Mutating a nanobody against a DUF3572 family protein

The target was a DUF3572 family protein from Hyphomicrobiales.

Target sequence: MADAEDTAIAVLVWLAGEPELMGRFLALTGLEASNMRDAAKEPGFLAGVLGFLMNHEPTLMDFCAATDTKPETVARAFHALGGAGEAG

Starting nanobody, numbered sequentially along the chain: EVQLVESGGGVVQPGGSLRLSCAASGFTLSEFSSYWYRQAAGIERELIASIDSEGNTYYVDSVKGRFTISRDNSENTMYLQMNSLRAEDTGLYYCTALRQLPPRRGILRFRTYWGQGTLVTVSS

The two are predicted to dock like this:
């Protein structure tokens, strides 16, 4: 669980250096940069960050290459944080 | 009603081939990222291959070059072609689809749909 949260935080740190991808993330969420700190406090935010990667393979691969992380680690983190959605 | 139904599992000798199918109903498979997961006895389910809505694919190292994921949009079906099978490929294979839901309060939300699994046994 803590490893899964650490993975999601690493994605956010990485996105901070990726202006085009950060812009896409903000557009998909409907957030502005000024809102992100408060949104990050909401349950499910970190799972959503991992889902952003899971939903686009080239972005996932770029993150994994940049951070020496395996894509299966991202997938495990996504499911560990309850990123399976609203089932059940 | 959304469903994913796997088929094509069976018993095969090392070096053999199998083709798994994942038929989707209730939604258009090509609009979502789709995955194959594998679960060996005593191990958590692990991602082995994926294909996104744009057709980009990924394979874990242990299957790269041996497995091929593909999608037939006219049949609303995803496939996993498994060649050069090894004993360690034995397990229950699940297909999944990841549906993005409307965001809520700036939170991206997703729903994962799972099939029931199809068993692949590689034994001499």
């Amino acid at each position: 669980m803590a490893d899964a949260e650490d993975t999601a935080i690493a994605v956010l740190v990485w996105l901070a250096g990726e202006p085009e991808l950060m812009g896409r993330f903000l557009a998909l969420t409907g957030l502005e940069a000024s809102n992100m700190r408060d949104a990050a406090k909401e349950p499910g935010f970190l799972a959503g960050v991992l889902g952003f990667l899971m939903n686009h393979e080239p972005t996932l691969m770029d993150f994994c290459a940049a951070t020496d992380t395996k894509p299966e680690t991202v997938a495990r983190a996504f499911h560990a944080l309850g990123g399976a959605g609203e089932a059940g | 009603e959304v469903q994913l139904v796997e088929s094509g599992g069976g018993v095969v000798q090392p070096g053999g081939s199998l083709r798994l199918s994942c038929a989707a109903s209730g939604f258009t498979l090509s609009e979502f990222s789709s995955y194959w997961y594998r679960q060996a006895a005593g191990i958590e389910r692990e991602l082995i291959a994926s294909i996104d809505s744009e057709g980009n694919t990924y394979y874990v190292d242990s299957v790269k070059g041996r497995f091929t994921i593909s999608r037939d949009n006219s049949e609303n079906t995803m496939y996993l072609q498994m060649n050069s099978l090894r004993a360690e490929d034995t397990g229950l294979y699940y297909c999944t689809a990841l549906r993005q839901l409307p965001p809520r309060r700036g939170i991206l939300r997703f729903r994962t749909y799972w099939g029931q699994g199809t068993l692949v046994t590689v034994s001499s």

All structures here were computed rather than measured, so every effect on binding is a prediction.

The first variant made the mutation L108V in CDR3 of the starting design, the initial template. The binder's Leu108 lay against target residues Phe25, Leu28, Thr29, Gly48 and Phe52. With L108V applied, the hold on the target was predicted to weaken, and leucine was kept. Valine lost Phe25 and Phe52, suggesting that it was too short to reach the aromatic rings of this largely nonpolar patch.

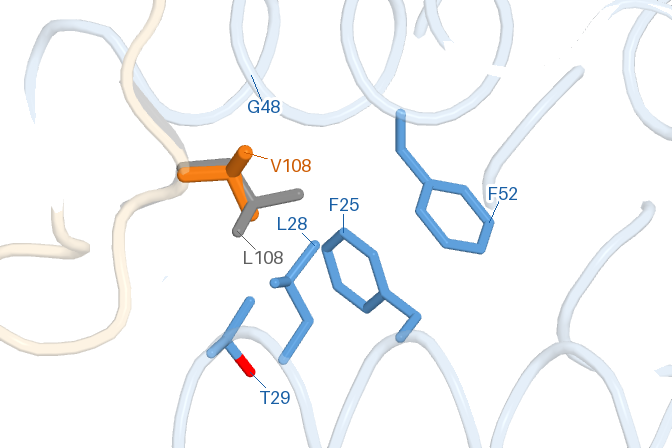
L108V beside target Phe25, Leu28, Thr29, Gly48 and Phe52, with the old side chain gray, the new one orange and target residues blue. The close-ups each come from a single predicted structure, whose polar contacts are dashed; the text counts only contacts that most of the models share.

L108Y and F110Y placed tyrosines at that leucine and at nearby Phe110, which touched target Gly48, Gly51, Asn55 and Phe78. In terms of predicted binding, the pair was a large step backward and was discarded. The variant could not be placed reliably on the target, so its contacts were unknown. A bulky phenol may have crowded the leucine's site, although neither mutation was made alone.

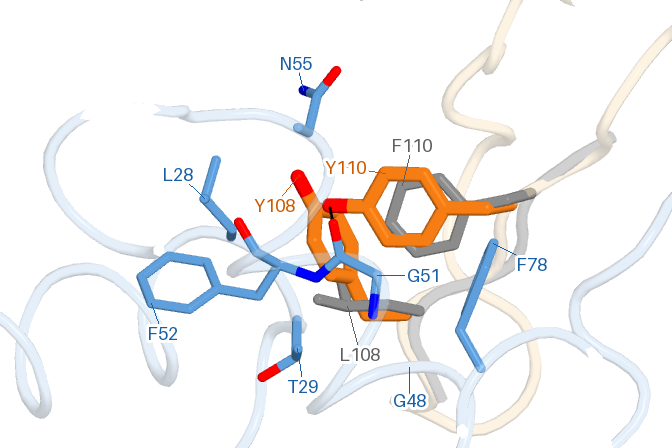
L108Y and F110Y with target Leu28, Thr29, Phe52, Asn55 and Phe78.

Y58M and F110H replaced the same phenylalanine along with CDR2 residue Tyr58, which rested on target Met61 and Pro71 and hydrogen-bonded to Glu72. The variant was predicted to be about as able to bind as the template, which was retained. Met58 gave up the Glu72 bond but reached target Glu57, while His110 kept the old ring's neighbors and hydrogen-bonded to target Asn55. Gains and losses may have canceled.

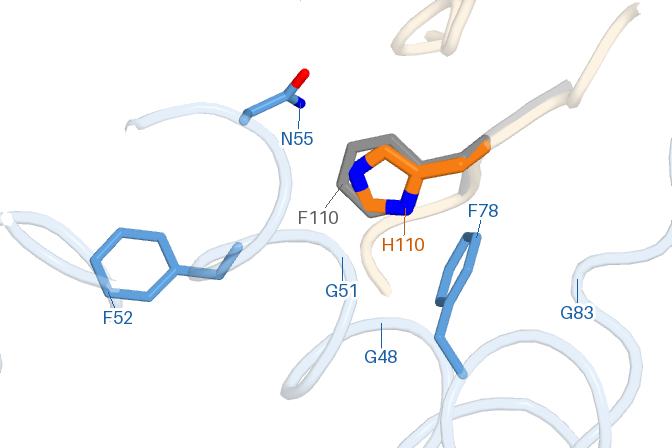
F110H among target Gly48, Gly51, Phe52, Asn55 and Phe78.

L29I and S34T altered the binder's Leu29 and Ser34, CDR1 residues with no persistent target contact. Set against the template, this variant was a stronger predicted binder, and it became the new template. Neither Ile29 nor Thr34 engaged the target, so contacts did not explain the gain. Their beta-branched side chains may have steadied the loop or its packing against the nanobody core.

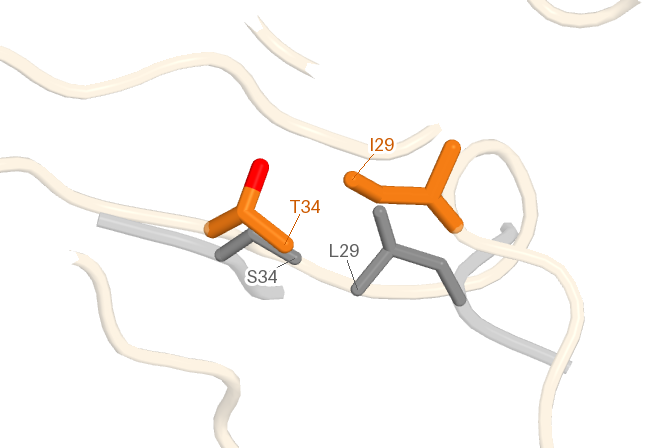
L29I and S34T, with no target residue near enough to be drawn.

P102R and F110Y changed the binder's Pro102, which had no lasting partner on the target, and Phe110, now resting against target Gly51, Asn55 and Phe78. The combination was computed to be roughly neutral for binding and was not adopted. Arg102 found no partner either, whereas Tyr110 hydrogen-bonded to the backbone of target Gly51 and Phe52. Those bonds may only have repaid the cost of taking a hydroxyl out of water. The apparent tolerance of Tyr110 also pointed to L108Y as the likelier cause of the earlier double-tyrosine loss.

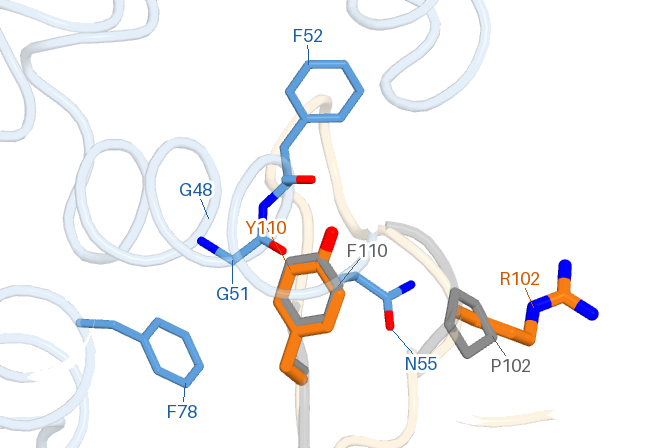
F110Y and P102R, shown with target Gly48, Gly51, Phe52, Asn55 and Phe78.

Q100F put an aromatic ring in place of CDR3 residue Gln100, which only grazed target Leu28 and Asn55 in this template. The variant's predicted affinity sank below the template's, so glutamine stayed. Phe100 made no stable contact. Gln100 had hydrogen-bonded to target Asn55 in the starting design, and the mutation probably exchanged that polar option for a hydrophobic ring with nowhere to settle.

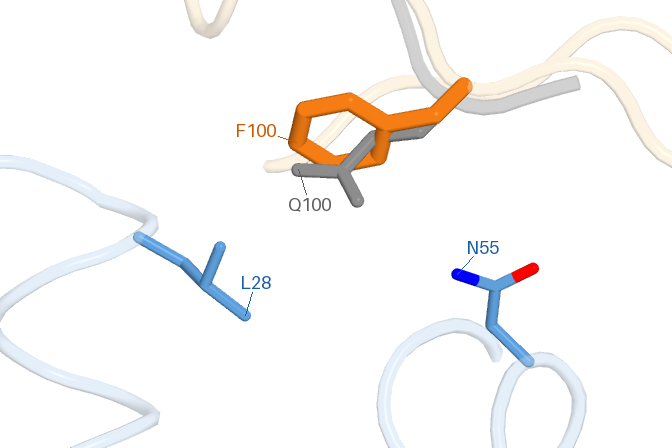
Q100F near target Leu28 and Asn55.

F110Y was next paired with T112D. In the template, Phe110 touched target Gly51, Asn55 and Phe78, and Thr112 leaned on target His79. With both mutations applied, binding was expected to persist essentially unchanged, and the template stood. Tyr110 again bonded to the target backbone, but Asp112 touched target Ala84 instead of His79, and the binder's Leu98 lost target Met54 and Asn55. Lost packing may have offset the added hydrogen bonds.

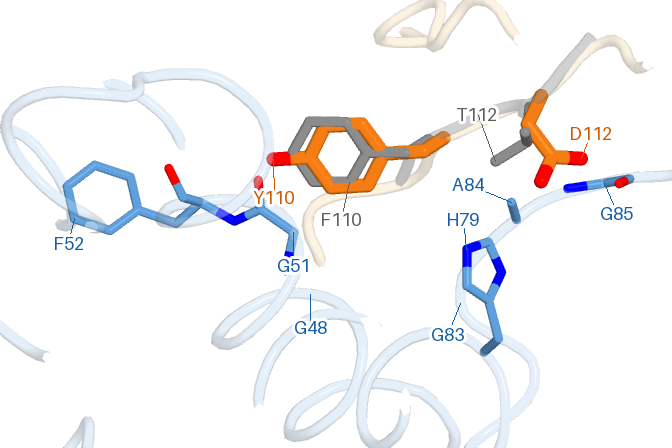
F110Y and T112D with target Gly51, Phe52, His79, Ala84 and Gly85.

S50T and L108I changed the binder's Ser50, which hydrogen-bonded to target Glu57, and Leu108, seated against target Phe25 and Phe52. For modeled binding this was a step backward, and neither mutation was kept. Both new residues preserved their predecessors' partners, though the binder's Ile107 lost target Glu42, so the contacts explained little. Branching near the backbone may have worsened the fit at either site.

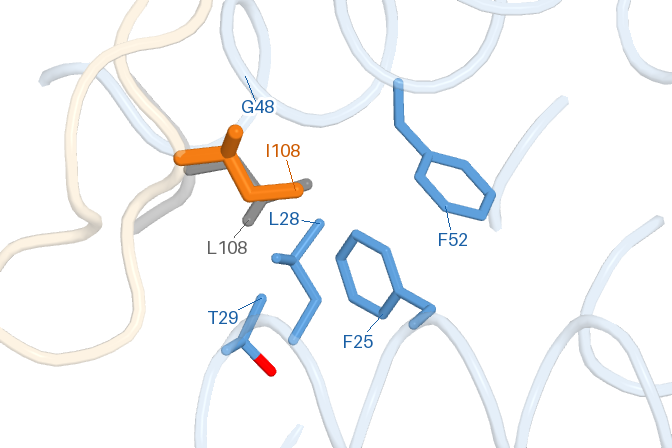
L108I against target Phe25, Leu28, Thr29, Gly48 and Phe52.

S33I and G106S enlarged Ser33 in CDR1, which skimmed target Met54 and Asn55, and Gly106 in CDR3, which skimmed target Thr29, Leu31 and Phe45. The mutations were predicted to leave the nanobody better able to bind, and both entered the template. Ile33 lay against target Glu57, while Ser106 touched target Thr29 and Leu31 and hydrogen-bonded to the Thr29 backbone. Modest additions appeared to have turned glancing contacts into firm ones, although the share owed to each was unknown.

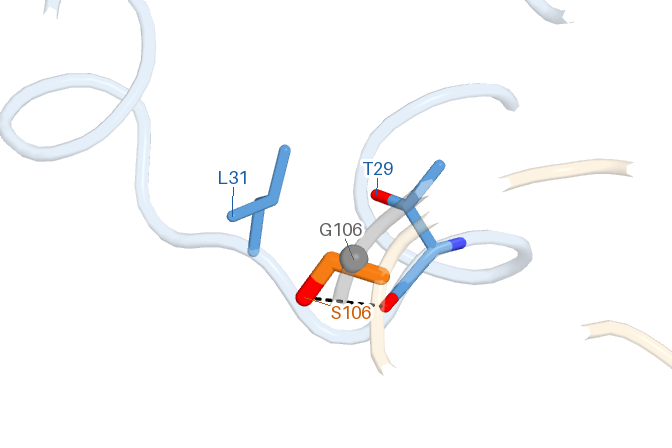
G106S beside target Thr29 and Leu31.

R105K and R111Y replaced two CDR3 arginines. Arg105 brushed target Thr29, and Arg111 brushed Gly83, Gly85 and Glu86 near the target's C terminus. Compared with the template, the variant was modeled as a roughly equivalent binder and was set aside. Lys105 had no regular contact, whereas Tyr111 lay along target Glu86 and Ala87 and hydrogen-bonded to their backbone. Chain ends are often mobile, which could make such contacts worth little.

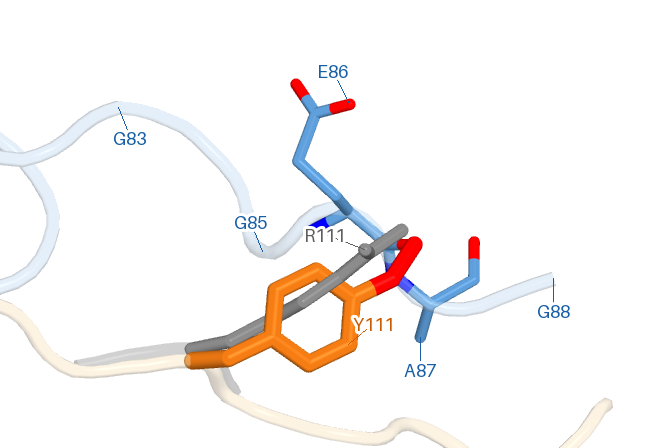
R111Y alongside target Gly83, Gly85, Glu86, Ala87 and Gly88.

R111V alone put a small hydrophobic side chain where the binder's Arg111 had loosely met the target's tail. The mutation was approximately neutral for predicted binding and was not carried forward. Val111 touched target Gly85, Glu86 and Ala87. The binder's Phe110 gained a backbone hydrogen bond with target Gly85 but lost Gly48, and binder Asp61 formed a salt bridge with target Lys70. Again, closer contact with the tail seemed to bring no net benefit.

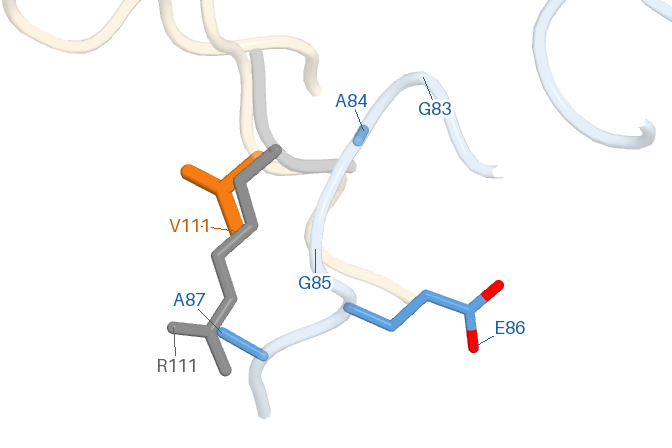
R111V with the target segment from Gly83 to Ala87.

N56P and L98H changed CDR2 residue Asn56, which touched target Glu57, and CDR3 residue Leu98, which sat against target Met54, Asn55 and Phe78. Computed affinity fell far below the template's, and the variant was rejected. Pro56 scarcely reached Glu57, and His98 retained only Phe78. Despite some new contacts elsewhere, the binder also lost the bond from Gln100 to target Asn55 and the contact of Thr112 with target His79. A polar ring probably suited the leucine's hydrophobic surroundings poorly, and proline may also have distorted CDR2.

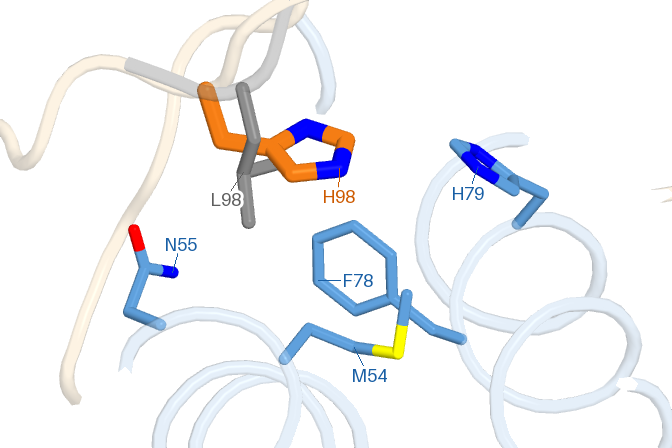
L98H among target Met54, Asn55, Phe78 and His79.

R105G removed the side chain of the binder's Arg105, which made only glancing contact with target Thr29. With this mutation, binding was expected to strengthen, and the variant became the template. Gly105 itself still hardly met Thr29, but its neighbor Arg104 gained a hydrogen bond to the backbone of target Pro43. Glycine permits backbone angles that are difficult for arginine or lysine, and it may have let the loop settle into a better position.

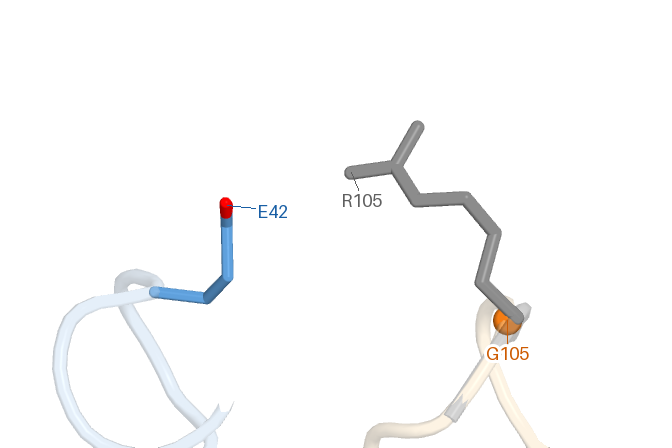
R105G, shown with target Glu42.

I33R and F110H replaced the binder's Ile33, which lay on target Glu57, and Phe110, which touched target Gly48, Gly51, Phe52, Asn55 and Phe78. In predicted binding, the pair was a major step back from the template and was dropped. Arg33 formed a salt bridge with target Glu57 and bonded to the Met54 backbone, while His110 bonded to the target's Gly51 backbone but lost Phe52 and Asn55. Because F110H had been tolerated alongside Y58M, the cost of confining a long, charged arginine was a plausible cause. Histidine might also have fitted less well in the altered CDR3.

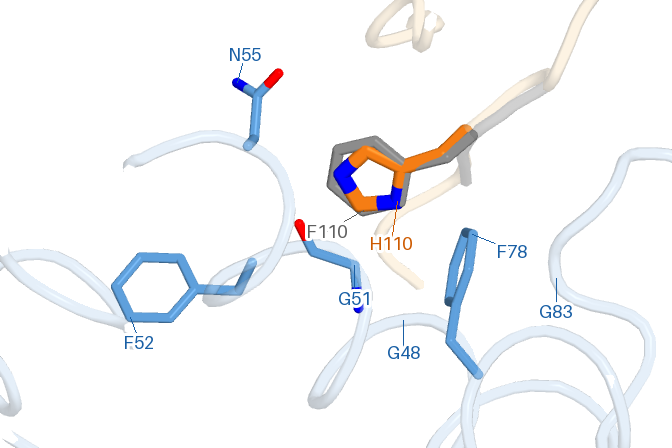
F110H with target Gly48, Gly51, Phe52, Asn55, Phe78 and Gly83.

L98T and T112I altered both ends of CDR3, where Leu98 met target Met54, Asn55 and Phe78, and Thr112 met target His79 and Ala84. The variant was predicted to be much less able to bind, and the template was unchanged. No dependable arrangement of the complex emerged, leaving no contacts to interpret. Loss of the leucine's hydrophobic bulk would fit both this result and the one involving L98H, although each variant carried a second mutation.

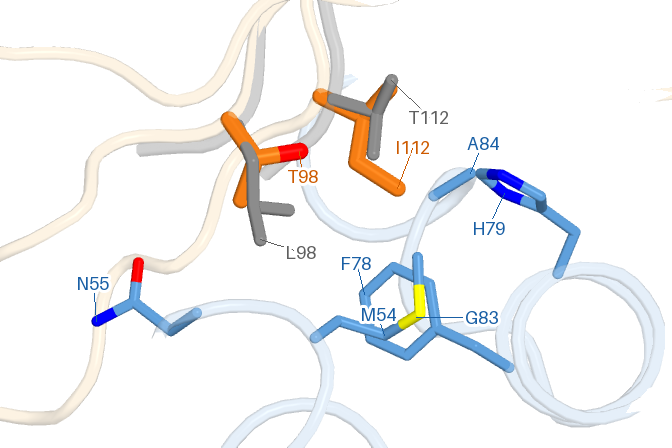
L98T and T112I overlaid on the template's pose, with target Met54, Asn55, Phe78, His79 and Ala84.

D52Y and S106W introduced aromatic rings at the binder's Asp52, which touched target Glu57, and Ser106, which touched target Thr29 and Leu31 and bonded to the Thr29 backbone. Against the template, the variant was a far weaker binder in the models and was not retained. Tyr52 still met Glu57, while Trp106 spread over target Leu31, Asn35, Asp38 and Ala39 but gave up Thr29. The hydrogen bonds from binder Ser50 to target Glu57 and from binder Arg104 to target Pro43 also disappeared. The larger rings probably displaced well-aligned polar groups.

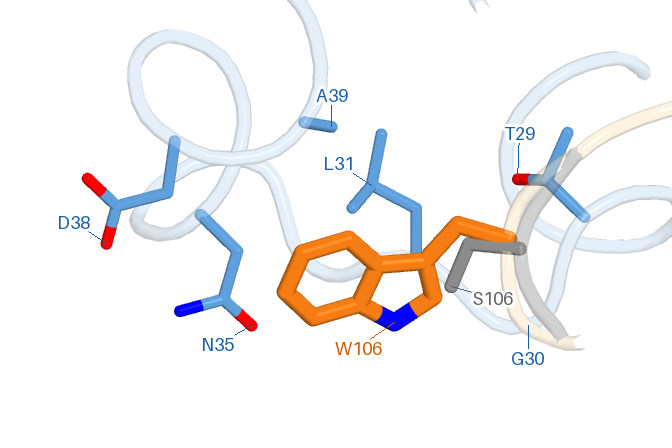
S106W near target Thr29, Leu31, Asn35, Asp38 and Ala39.

L108H and F110T put polar residues at the binder's Leu108 and Phe110, which together covered the target surface from Phe25 and Leu28 across Gly48 and Phe52 to Phe78. The pair was computed to be highly unfavorable for binding and was discarded. The modeled complex was too uncertain to define new contacts. Histidine and threonine were probably poor replacements for nonpolar side chains on a surface rich in phenylalanine.

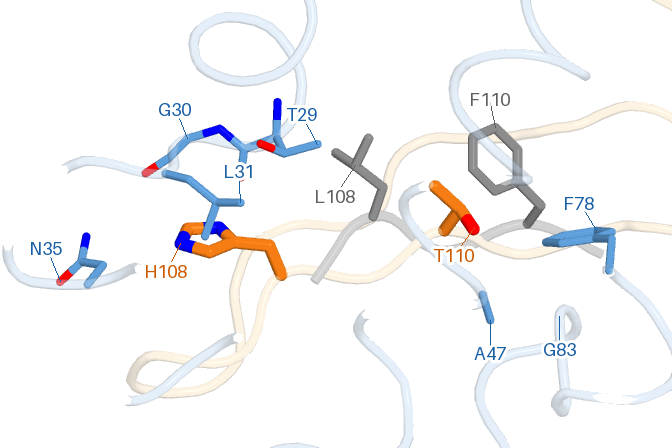
L108H and F110T, drawn with target Thr29, Leu31, Asn35, Ala47 and Phe78.

I107K and R111I changed the binder's Ile107, which rested on target Gly44 and Phe45, and Arg111, which now just reached target Ala87. Predicted affinity dropped far beneath that of the template, which was kept. Lys107 had the same neighbors as isoleucine, and Ile111 touched target Gly85 and Ala87. However, the binder's Arg104 and Ser106 lost their bonds to the target backbone, and Phe110 lost target Gly48. Since position 111 had accepted valine and tyrosine, the likelier cause was a charge beside target Phe45 that unsettled the loop.

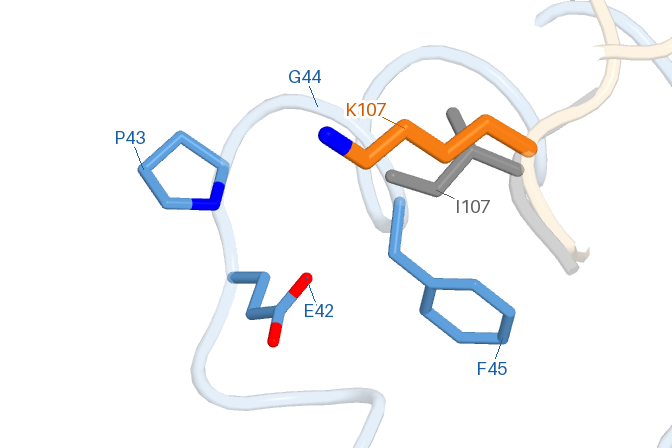
I107K beside target Glu42, Pro43, Gly44 and Phe45.

The best design overall carried L29I, S33I, S34T, R105G and G106S, and was predicted to bind far better than the starting nanobody.

Final sequence: EVQLVESGGGVVQPGGSLRLSCAASGFTISEFITYWYRQAAGIERELIASIDSEGNTYYVDSVKGRFTISRDNSENTMYLQMNSLRAEDTGLYYCTALRQLPPRGSILRFRTYWGQGTLVTVSS

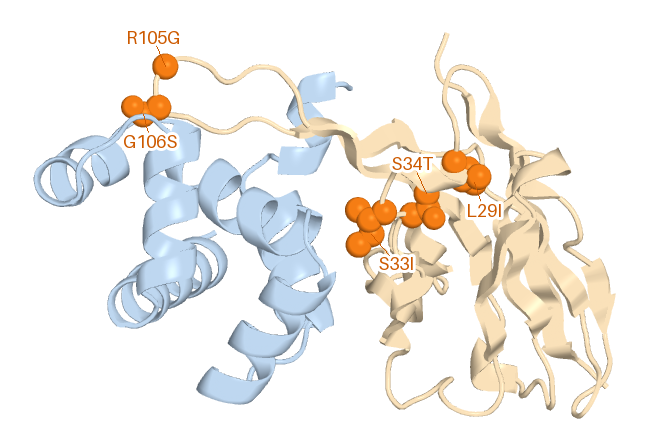
The final complex, with the target pale blue, the binder pale orange and side chains that differ from the start shown as orange spheres.

Taken together, the predictions favored a binder whose CDR3 laid hydrophobic side chains on the target's nonpolar surface: Leu98 on target Met54 and Phe78, Ile107 on Phe45, Leu108 against Phe25 and Phe52, and an aromatic ring at 110 over Gly51 and Phe78. Polar contacts surrounded this center, joining binder Ser50 to target Glu57 and binder Gln100 to target Asn55. The binder's Tyr35, Tyr37 and Glu46 also bonded to target Met54, His79 and Arg76, respectively, but were never varied.

The predicted gains came from modest changes outside that center: glycine at binder position 105, Ile33 together with Ser106, and Ile29 together with Thr34. The models disfavored shortening Leu108 or placing phenylalanine at 100. They also disfavored combinations that reshaped Leu108, made 98, 107 or 108 polar, or put large side chains at 33, 52 and 106. Extra contacts with the target's tail brought no evident advantage, and new contacts elsewhere did not compensate when the hydrophobic fit or its surrounding hydrogen bonds were substantially disrupted.